The target is a transcription activator effector-binding protein from Desulfovibrionaceae, or possibly one domain of it. Its site combines a helical face, aromatic residues on nearby strands and loops rich in polar side chains.

Target sequence: MDVKIWTLDPAKLAYVEHVGPYSEVSKAWEKLCAWAGPNGLFNEKTKFYGVYYDDPGEVAPEALRSEACITIENEIAGTPEVKFKDFEGGKYAVATHLGPYEELVGSWTKFYGEWLPQSGMEHADSPCFEQYLNDPRSTKPEHLVTLLLMPVK

The binder is a 125-residue nanobody with three binding loops, CDR1 to CDR3.

Starting sequence: EVQLLESGGGEVQPGGSLRLSCAASGFTLAVYSMSWYRQAPGKQREWVSTIDMFFVKDYAESVKGRFTISRDNAKNTLYLQMSSLRAEDTAVYYCAKVEGTLFSPYDGDERKFYWGQGTLVTVKP

Folding the sequences together gives this model.
């Protein structure tokens, strides 16, 4: 597994919460995008993050917590579902996943179970997240590119 | 009502350039993948280029290095800049909206396109 250490800059985020099976997180993405698109928030600098808080092996599917997030330059009027927060940035281990989203759990397992113990680093007290680099609606599953971002110390 | 209106077609000499535009109305172009397709007389419609909402671009091998797809989300408009045109580029060019939900499998049988009316590009012999 090829892992790089990056220092991520702080950013403002707009996000929509999702409670339920992680396979249904697209519902949160549709709400976020339906708001963000007409408000002119998408440009070449916009980053797309998925944040996953719970272990599916330990939390019932209907109680799993996740967020669809985008970076924004300035806050604007939100909706009841679209919220805002600050991303503090910091030191992250970054692995690249090339392939279907169904295989992401395998890449995370290698990242946590194999790479991290051998790295000399420890997981920091912030959530891991994914960054999506291309659009599944126009990209074959084997060509999807996802960054796995683990805060480290 | 969703509409896609192509413009910018015409006649051009070999080696020339044209810029096609596709004005979208009835939806927010920014949240969709958008494509160009073309159809020469007597041939099947073929894919030319796609730009997704992440601004990732892809091209058919036959046009790589000669065509550039772009989007202007503020104007709700898709573009195709064509250069080094050849006789084989003669076709009706169509703008297409790629349907689907974000993070769904791309290659399902129910994948749909919404098509524009087309604009004719003729490259003289």
């Amino acid at each position: 597994m090829d892992v790089k250490i990056w220092t991520l800059d702080p950013a403002k985020l707009a996000y929509v919460e999702h409670v339920g099976p992680y396979s249904e997180v697209s519902k949160a993405w549709e709400k976020l995008c339906a708001w963000a698109g007409p408000n002119g928030l998408f440009n070449e600098k916009t980053k797309f993050y998925g944040v996953y808080y719970d272990d599916p092996g330990e939390v019932a599917p209907e109680a799993l917590r996740s967020e669809a997030c985008i970076t924004i330059e300035n806050e604007i009027a939100g909706t009841p579902e679209v919220k805002f927060k600050d991303f503090e940035g910091g030191k992250y281990a970054v692995a690249t996943h090339l392939g279907p989203y169904e295989e992401l759990v395998g890449s995370w397992t290698k990242f946590y179970g194999e790479w991290l113990p051998q790295s000399g680093m420890e997981h920091a007290d912030s959530p891991c997240f994914e960054q999506y680099l291309n659009d599944p609606r126009s990209t074959k599953p084997e060509h999807l590119v996802t960054l796995l971002l683990m805060p480290v110390k | 009502e969703v509409q896609l209106l192509e413009s910018g077609g015409g006649e051009v000499q070999p080696g020339g350039s044209l810029r096609l535009s596709c004005a979208a109305s009835g939806f927010t172009l920014a949240v969709y993948s958008m494509s160009w397709y073309r159809q020469a007389p007597g041939k099947q419609r073929e894919w030319v280029s796609t730009i997704d909402m992440f601004f990732v671009k892809d091209y058919a091998e036959s046009v790589k290095g000669r065509f550039t797809i772009s989007r202007d989300n503020a104007k709700n408009t898709l573009y195709l800049q064509m250069s080094s045109l050849r006789a084989e580029d003669t076709a009706v060019y169509y703008c297409a909206k790629v349907e689907g939900t974000l993070f769904s499998p791309y290659d399902g049988d129910e994948r749909k396109f919404y098509w524009g009316q087309g604009t004719l590009v003729t490259v003289k012999p």

Numbering runs sequentially along each chain and follows no antibody scheme. All structures are computed, and every outcome comes from comparing predicted interfaces, with nothing measured. Each round edits the reference, the best design so far, which is initially the starting sequence.

## Round 1: CDR3

The edits are Gly100Asp, Leu102Tyr and Tyr106Trp. Gly100 grazes target Arg137, Leu102 lies loosely between the target's Trp29 helix and Arg137 loop, and Tyr106 rests on target Ser138, Thr139 and Lys140. With these applied, predicted binding is greatly reduced. No reliable pose emerges. Crowding by larger side chains is plausible, but no single edit can be blamed.

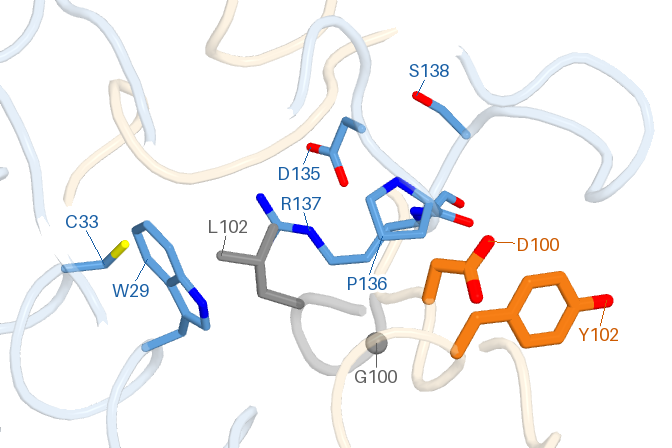
Leu102Tyr and Gly100Asp are laid onto the earlier pose, with old side chains gray, new ones orange and target residues, including Trp29 and Arg137, blue. Here and below, any dashes link polar atoms that lie close in one sampled model; only those that persist from model to model count as bonds in the text.

## Round 2: position 102

Leu102Asn changes only the leucine, which brushes target Trp29, Cys33 and Pro136, among others. Looking at this edit, the computed verdict is strongly unfavorable. The binder cannot be placed with confidence. Asparagine is similar in size but polar, which suggests that nonpolar character matters here.

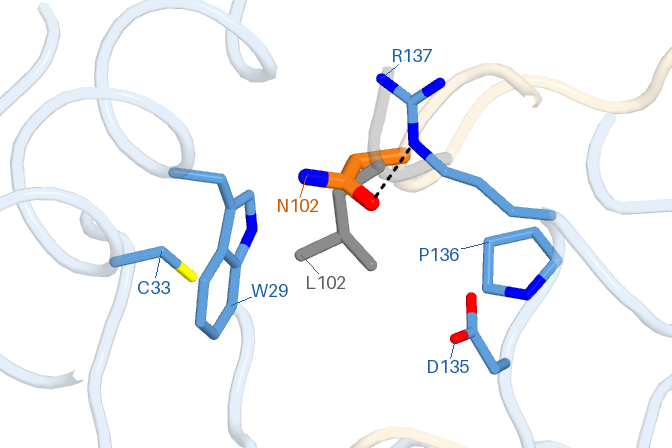
Leu102Asn is shown with target Trp29, Cys33 and Pro136.

## Round 3: position 52

Asp52Thr replaces a CDR2 residue that hydrogen-bonds to the backbone of target Asp135. Modeling suggests that the binder loses much of its affinity. The pose becomes uncertain, perhaps because short, branched threonine cannot reproduce that bond.

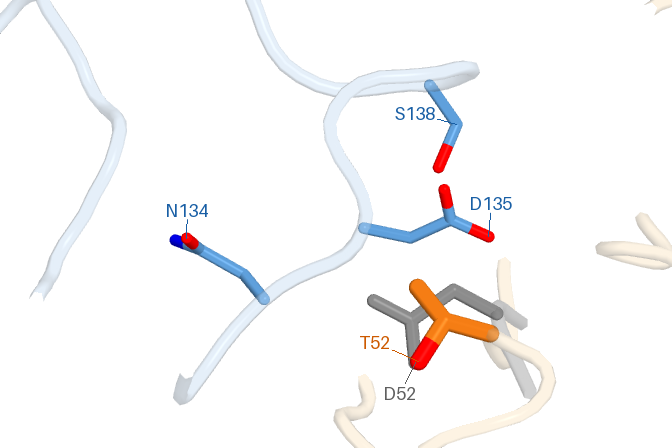
Asp52Thr is shown with target Asn134, Asp135 and Ser138.

## Round 4: CDR2 and CDR3

Here Phe54Met, Phe55Gln and Val98Asp are examined. In CDR2, Phe54 lies against target Phe48 and Tyr132 through Asp135, and Phe55 against target Asn43 and Glu44. Val98 in CDR3 skims target Arg137. Predicted binding is diminished.

Met54 loses Tyr132 and Asp135, Gln55 makes only faint contact, and Asp98 settles against Arg137. Hydrogen bonds also shift, with binder Ser33 losing those to target Asp135 and Ser138. Reduced aromatic packing may outweigh the gains.

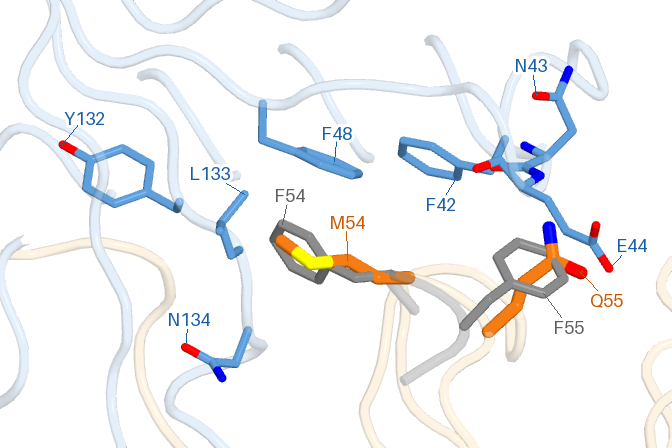
Phe54Met and Phe55Gln are shown with target Asn43, Glu44, Phe48 and Tyr132.

## Round 5: position 103

Binding is evaluated for Phe103Val, which removes a CDR3 ring touching target Trp29, Tyr101, Tyr132 and Pro136. The edit hurts predicted binding and leaves no dependable pose. Valine is probably too short to span this largely aromatic patch.

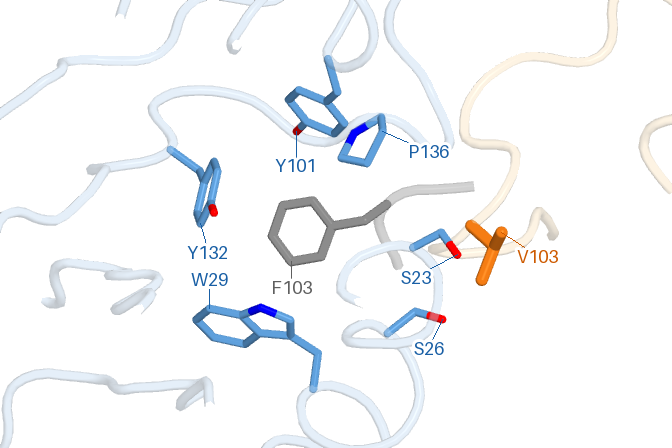
Phe103Val is laid onto the earlier pose beside target Trp29, Tyr101, Tyr132 and Pro136.

## Round 6: CDR1 and CDR3

Val31Thr and Tyr32Glu in CDR1 accompany Tyr106Trp. Val31 touches target Cys33 and Phe42 and bonds through its backbone to target Arg137, which Tyr32 grazes. Tyr106 covers target Ser138 through Lys140. With these applied, binding is expected to be about maintained, and the reference stays.

Thr31 keeps valine's contacts and Glu32 forms a salt bridge with Arg137, but Trp106 gives up tyrosine's packing and binder Ser33 loses its bond to target Asp135. Gains and losses may cancel.

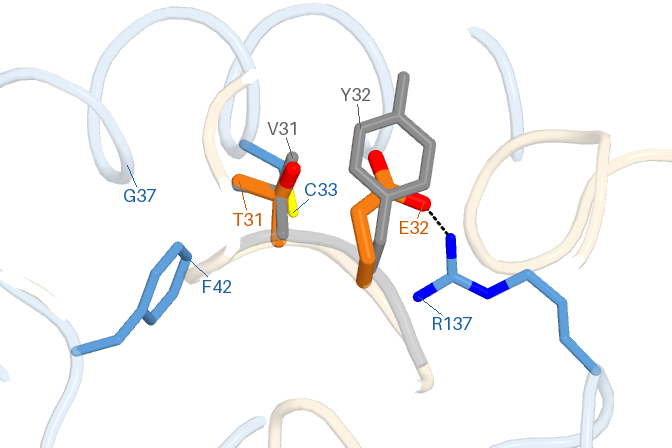
Val31Thr and Tyr32Glu are shown with target Cys33, Phe42 and Arg137.

## Round 7: position 28

Thr28Asn alters a CDR1 residue resting on target Gly37 and Pro38. The predicted binding verdict is unfavorable. Asn28 keeps only Gly37, although binder Phe55 gains target Phe42. Threonine's methyl group may suit the proline ring better than an amide does.

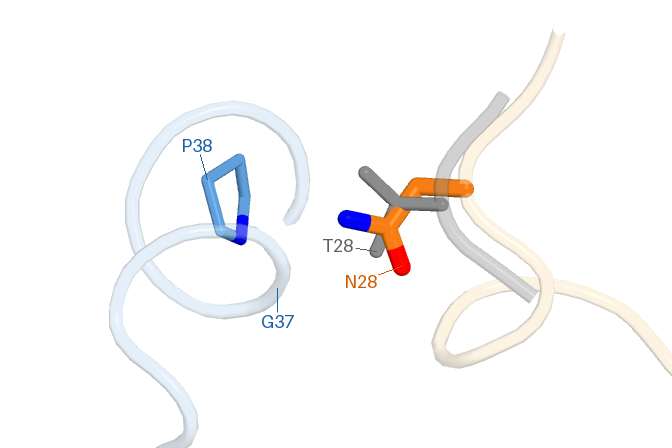
Thr28Asn is shown with target Gly37 and Pro38.

## Round 8: position 54

Phe54Trp enlarges the ring set against target Phe48 and Tyr132 through Asp135. Modeling suggests that the binder loses affinity. Tryptophan keeps all these partners and adds a hydrogen bond to the Tyr132 backbone, so the contacts do not explain the loss.

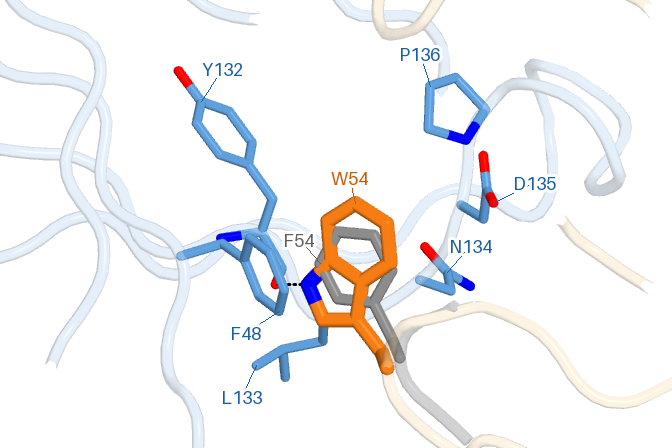
Phe54Trp is shown with target Phe48 and Tyr132 through Pro136.

## Round 9: CDR1 and CDR3

Here Thr28Ser, Tyr32Ile and Tyr106Trp are examined. On the target, Thr28 meets Gly37 and Pro38, Tyr32 skims Arg137, and Tyr106 meets Ser138 through Lys140. Computed binding is sharply diminished, with no trustworthy pose. Trp106 also appears in the neutral round 6, so the CDR1 edits may contribute, though neither is isolated.

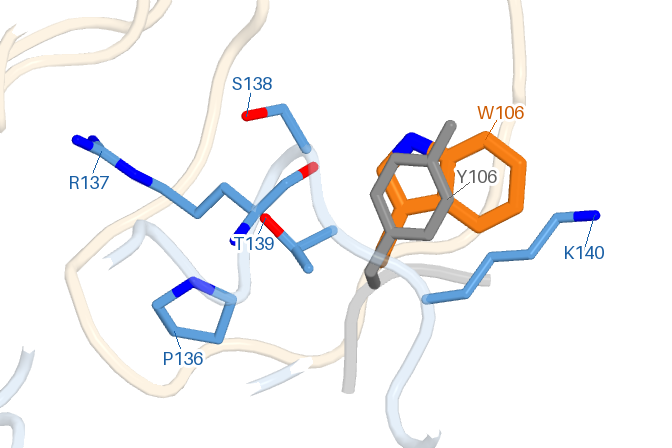
Tyr106Trp is shown with target Pro136 through Lys140.

## Round 10: position 54

Binding is evaluated for Phe54Ile, which removes the ring beside target Phe48 and Tyr132. It badly hurts predicted binding, and the binder's placement is unresolved. Since tryptophan also falls short, this spot seems to prefer a flat ring of phenylalanine's size.

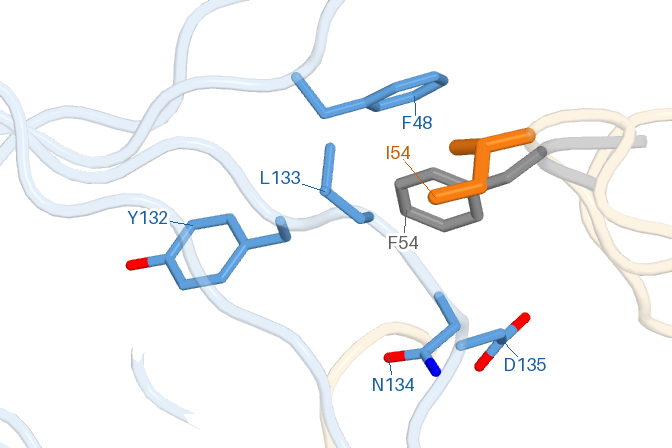
Phe54Ile is shown with target Phe48 and Tyr132 through Asp135.

## Round 11: CDR1 and CDR3

Ser33His, Leu102Glu and Phe103Ser come together. Ser33 hydrogen-bonds to target Asp135 and Ser138, while Leu102 brushes and Phe103 presses on target Trp29 and Pro136. With these applied, expected binding is greatly reduced. No convincing pose remains. Losing nonpolar side chains at 102 and 103 is a likely cause, given rounds 2 and 5, but histidine's share is unknown.

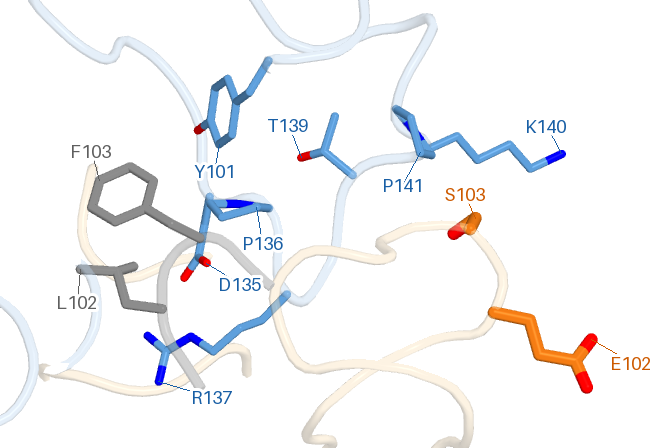
Phe103Ser and Leu102Glu are laid onto the earlier pose near target Tyr101, Pro136 and Arg137.

## Round 12: position 100

Gly100Gln adds a side chain where CDR3 just reaches target Arg137. The computed verdict is strongly unfavorable. The pose is too uncertain to read contacts from. The loop may need glycine's small size or its unusual backbone freedom.

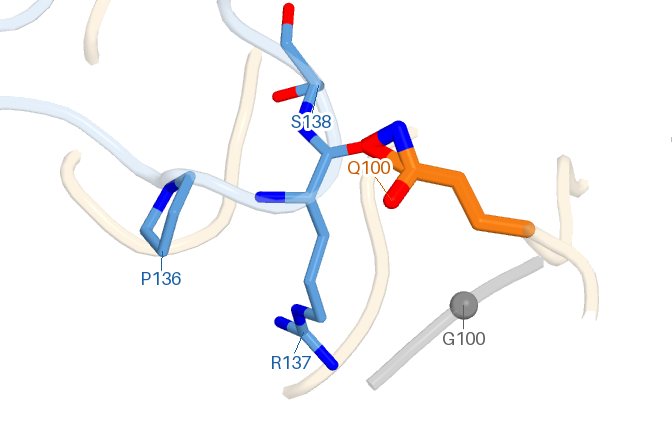
Gly100Gln is shown with target Pro136, Arg137 and Ser138.

## Round 13: position 102

Leu102Gly deletes the side chain lying loosely between target Trp29, Cys33 and Arg137. Modeling suggests a large loss of affinity, without a settled pose. As with asparagine, the likely cost is the loss of nonpolar filling between the target's helix and loop.

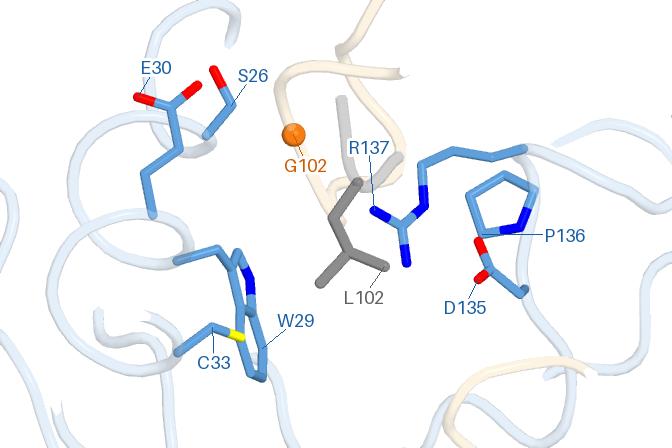
Leu102Gly is shown with target Trp29, Glu30, Cys33 and Arg137.

## Round 14: position 101

Here Thr101Pro is examined, at a CDR3 residue in faint contact with target Glu30 and Arg137. Predicted binding is enhanced, and this design becomes the reference.

Pro101 itself only grazes target Ser26, Pro136 and Arg137. Elsewhere, binder Phe55 gains target Phe42 and binder Phe103 gains target Phe48, while Thr28 loses target Pro38 and Asp52 its bond to target Asp135. Proline may act indirectly, by reshaping the loop.

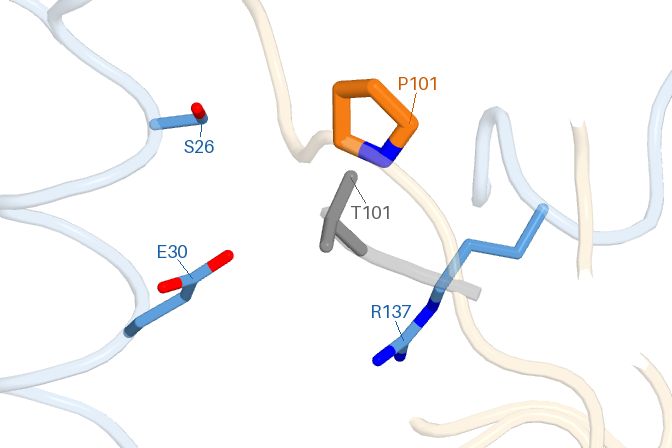
Thr101Pro is shown with target Ser26, Glu30 and Arg137.

## Round 15: CDR3

Binding is evaluated for Pro101Arg, Leu102Ile and Phe103Met. In the reference, Pro101 has little contact, Leu102 rests on target Trp29, Pro136 and Arg137, and Phe103 on target Trp29, Phe48, Tyr132 and Pro136. The combination helps predicted binding, and all three edits carry forward.

Arg101 forms a salt bridge with target Glu30. Ile102 meets target Trp29, Glu30, Cys33 and Arg137, and Met103 keeps the ring's partners except Phe48. Binder Asp52 regains its bond to the target Asp135 backbone, and their like charges no longer sit close. Better charge pairing plausibly contributes, but the edits are not separated here.

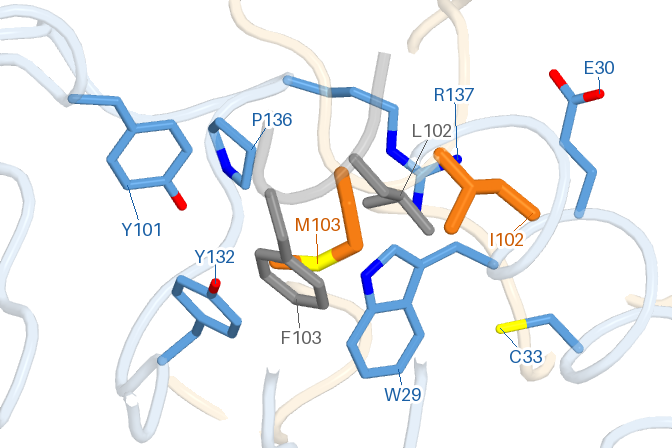
Phe103Met and Leu102Ile are shown with target Trp29, Glu30, Tyr132 and Pro136.

## Round 16: position 103

Met103Phe restores the ring where methionine touches target Trp29, Tyr132 and Pro136. With it applied, modeled binding is greatly reduced, so Met103 stays. Phenylalanine reaches the same partners, but Arg101 loses its salt bridge, Ile102 loses target Glu30, and binder Met53 loses target Cys33. Flexible methionine may let its neighbors settle against the helix in this version of the loop.

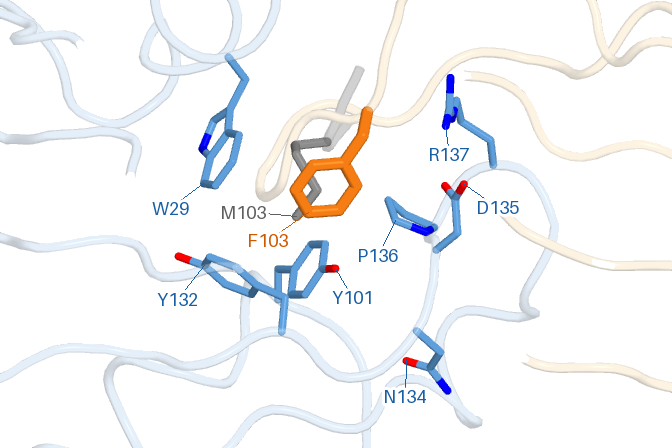
Met103Phe is shown with target Trp29, Tyr132 and Pro136.

## Round 17: position 102

Ile102Pro changes the residue lying against target Trp29, Glu30, Cys33 and Arg137. The predicted verdict is favorable, and the edit joins the reference. Proline keeps those contacts. New hydrogen bonds link the binder's Gly100 backbone to target Arg137, and framework Asn73 to the target Phe42 backbone. Proline probably stiffens the loop while still supplying nonpolar bulk.

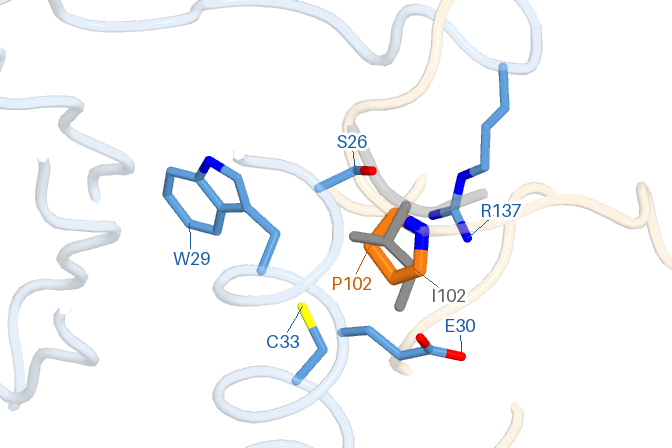
Ile102Pro is shown with target Trp29, Glu30, Cys33 and Arg137.

## Round 18: position 104

Ser104Ile replaces a CDR3 residue that skims target Ser26, Pro136 and Arg137. Modeling suggests that the binder roughly retains its affinity, and the edit is not kept. Ile104 leans on Ser26, a contact that apparently adds little.

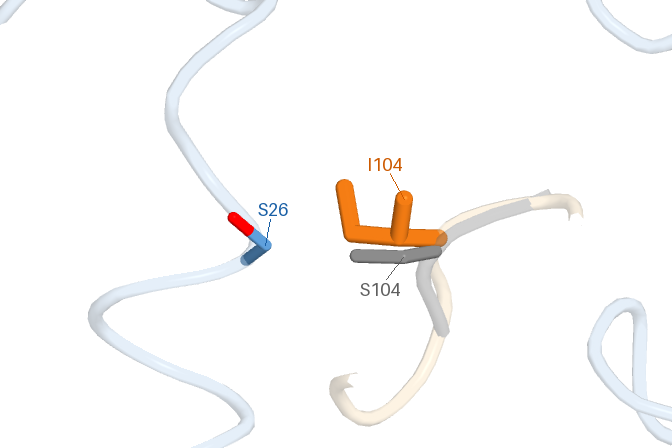
Ser104Ile is shown with target Ser26.

## The final design and the target's preferences

The best design is the round 17 reference, which carries Thr101Arg, Leu102Pro and Phe103Met relative to the start. It is predicted to bind far better than the starting design, and its interface is modeled with confidence.

Final sequence: EVQLLESGGGEVQPGGSLRLSCAASGFTLAVYSMSWYRQAPGKQREWVSTIDMFFVKDYAESVKGRFTISRDNAKNTLYLQMSSLRAEDTAVYYCAKVEGRPMSPYDGDERKFYWGQGTLVTVKP

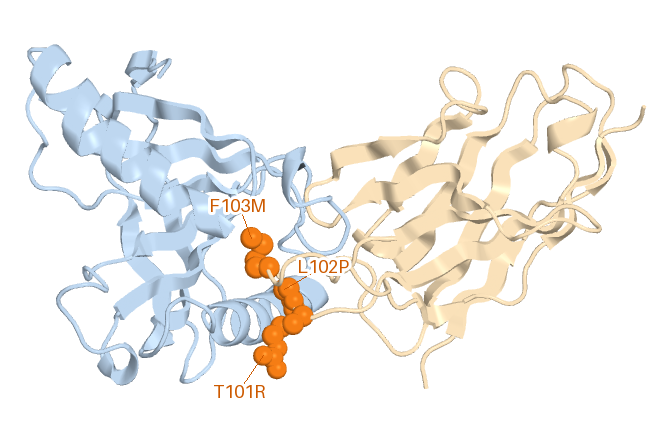
The final complex has the target in pale blue, the binder in pale orange and the side chains that differ from the start as orange spheres.

In CDR3, the predictions favor glycine at 100 beside target Arg137, a compact nonpolar residue at 102 against target Trp29 and Cys33, with proline the best tried, and methionine at 103 against target Trp29, Tyr132 and Pro136. Arginine at 101 pairs with target Glu30, although its benefit is never tested alone.

In the other loops, they favor keeping Thr28 against target Gly37 and Pro38, Asp52 bonded to the target Asp135 backbone, and Phe54 against target Phe48 and Tyr132. Binder Val31, Met53, Phe55 and Tyr106 add packing and Ser33 adds hydrogen bonds, though none is edited in isolation.

The predictions argue against asparagine at 28, threonine at 52, a larger or branched residue at 54, added bulk at 100, and a polar residue or glycine at 102. At 103 they disfavor short side chains, and also phenylalanine once Arg101 and Ile102 are present, so these neighboring positions are best chosen together.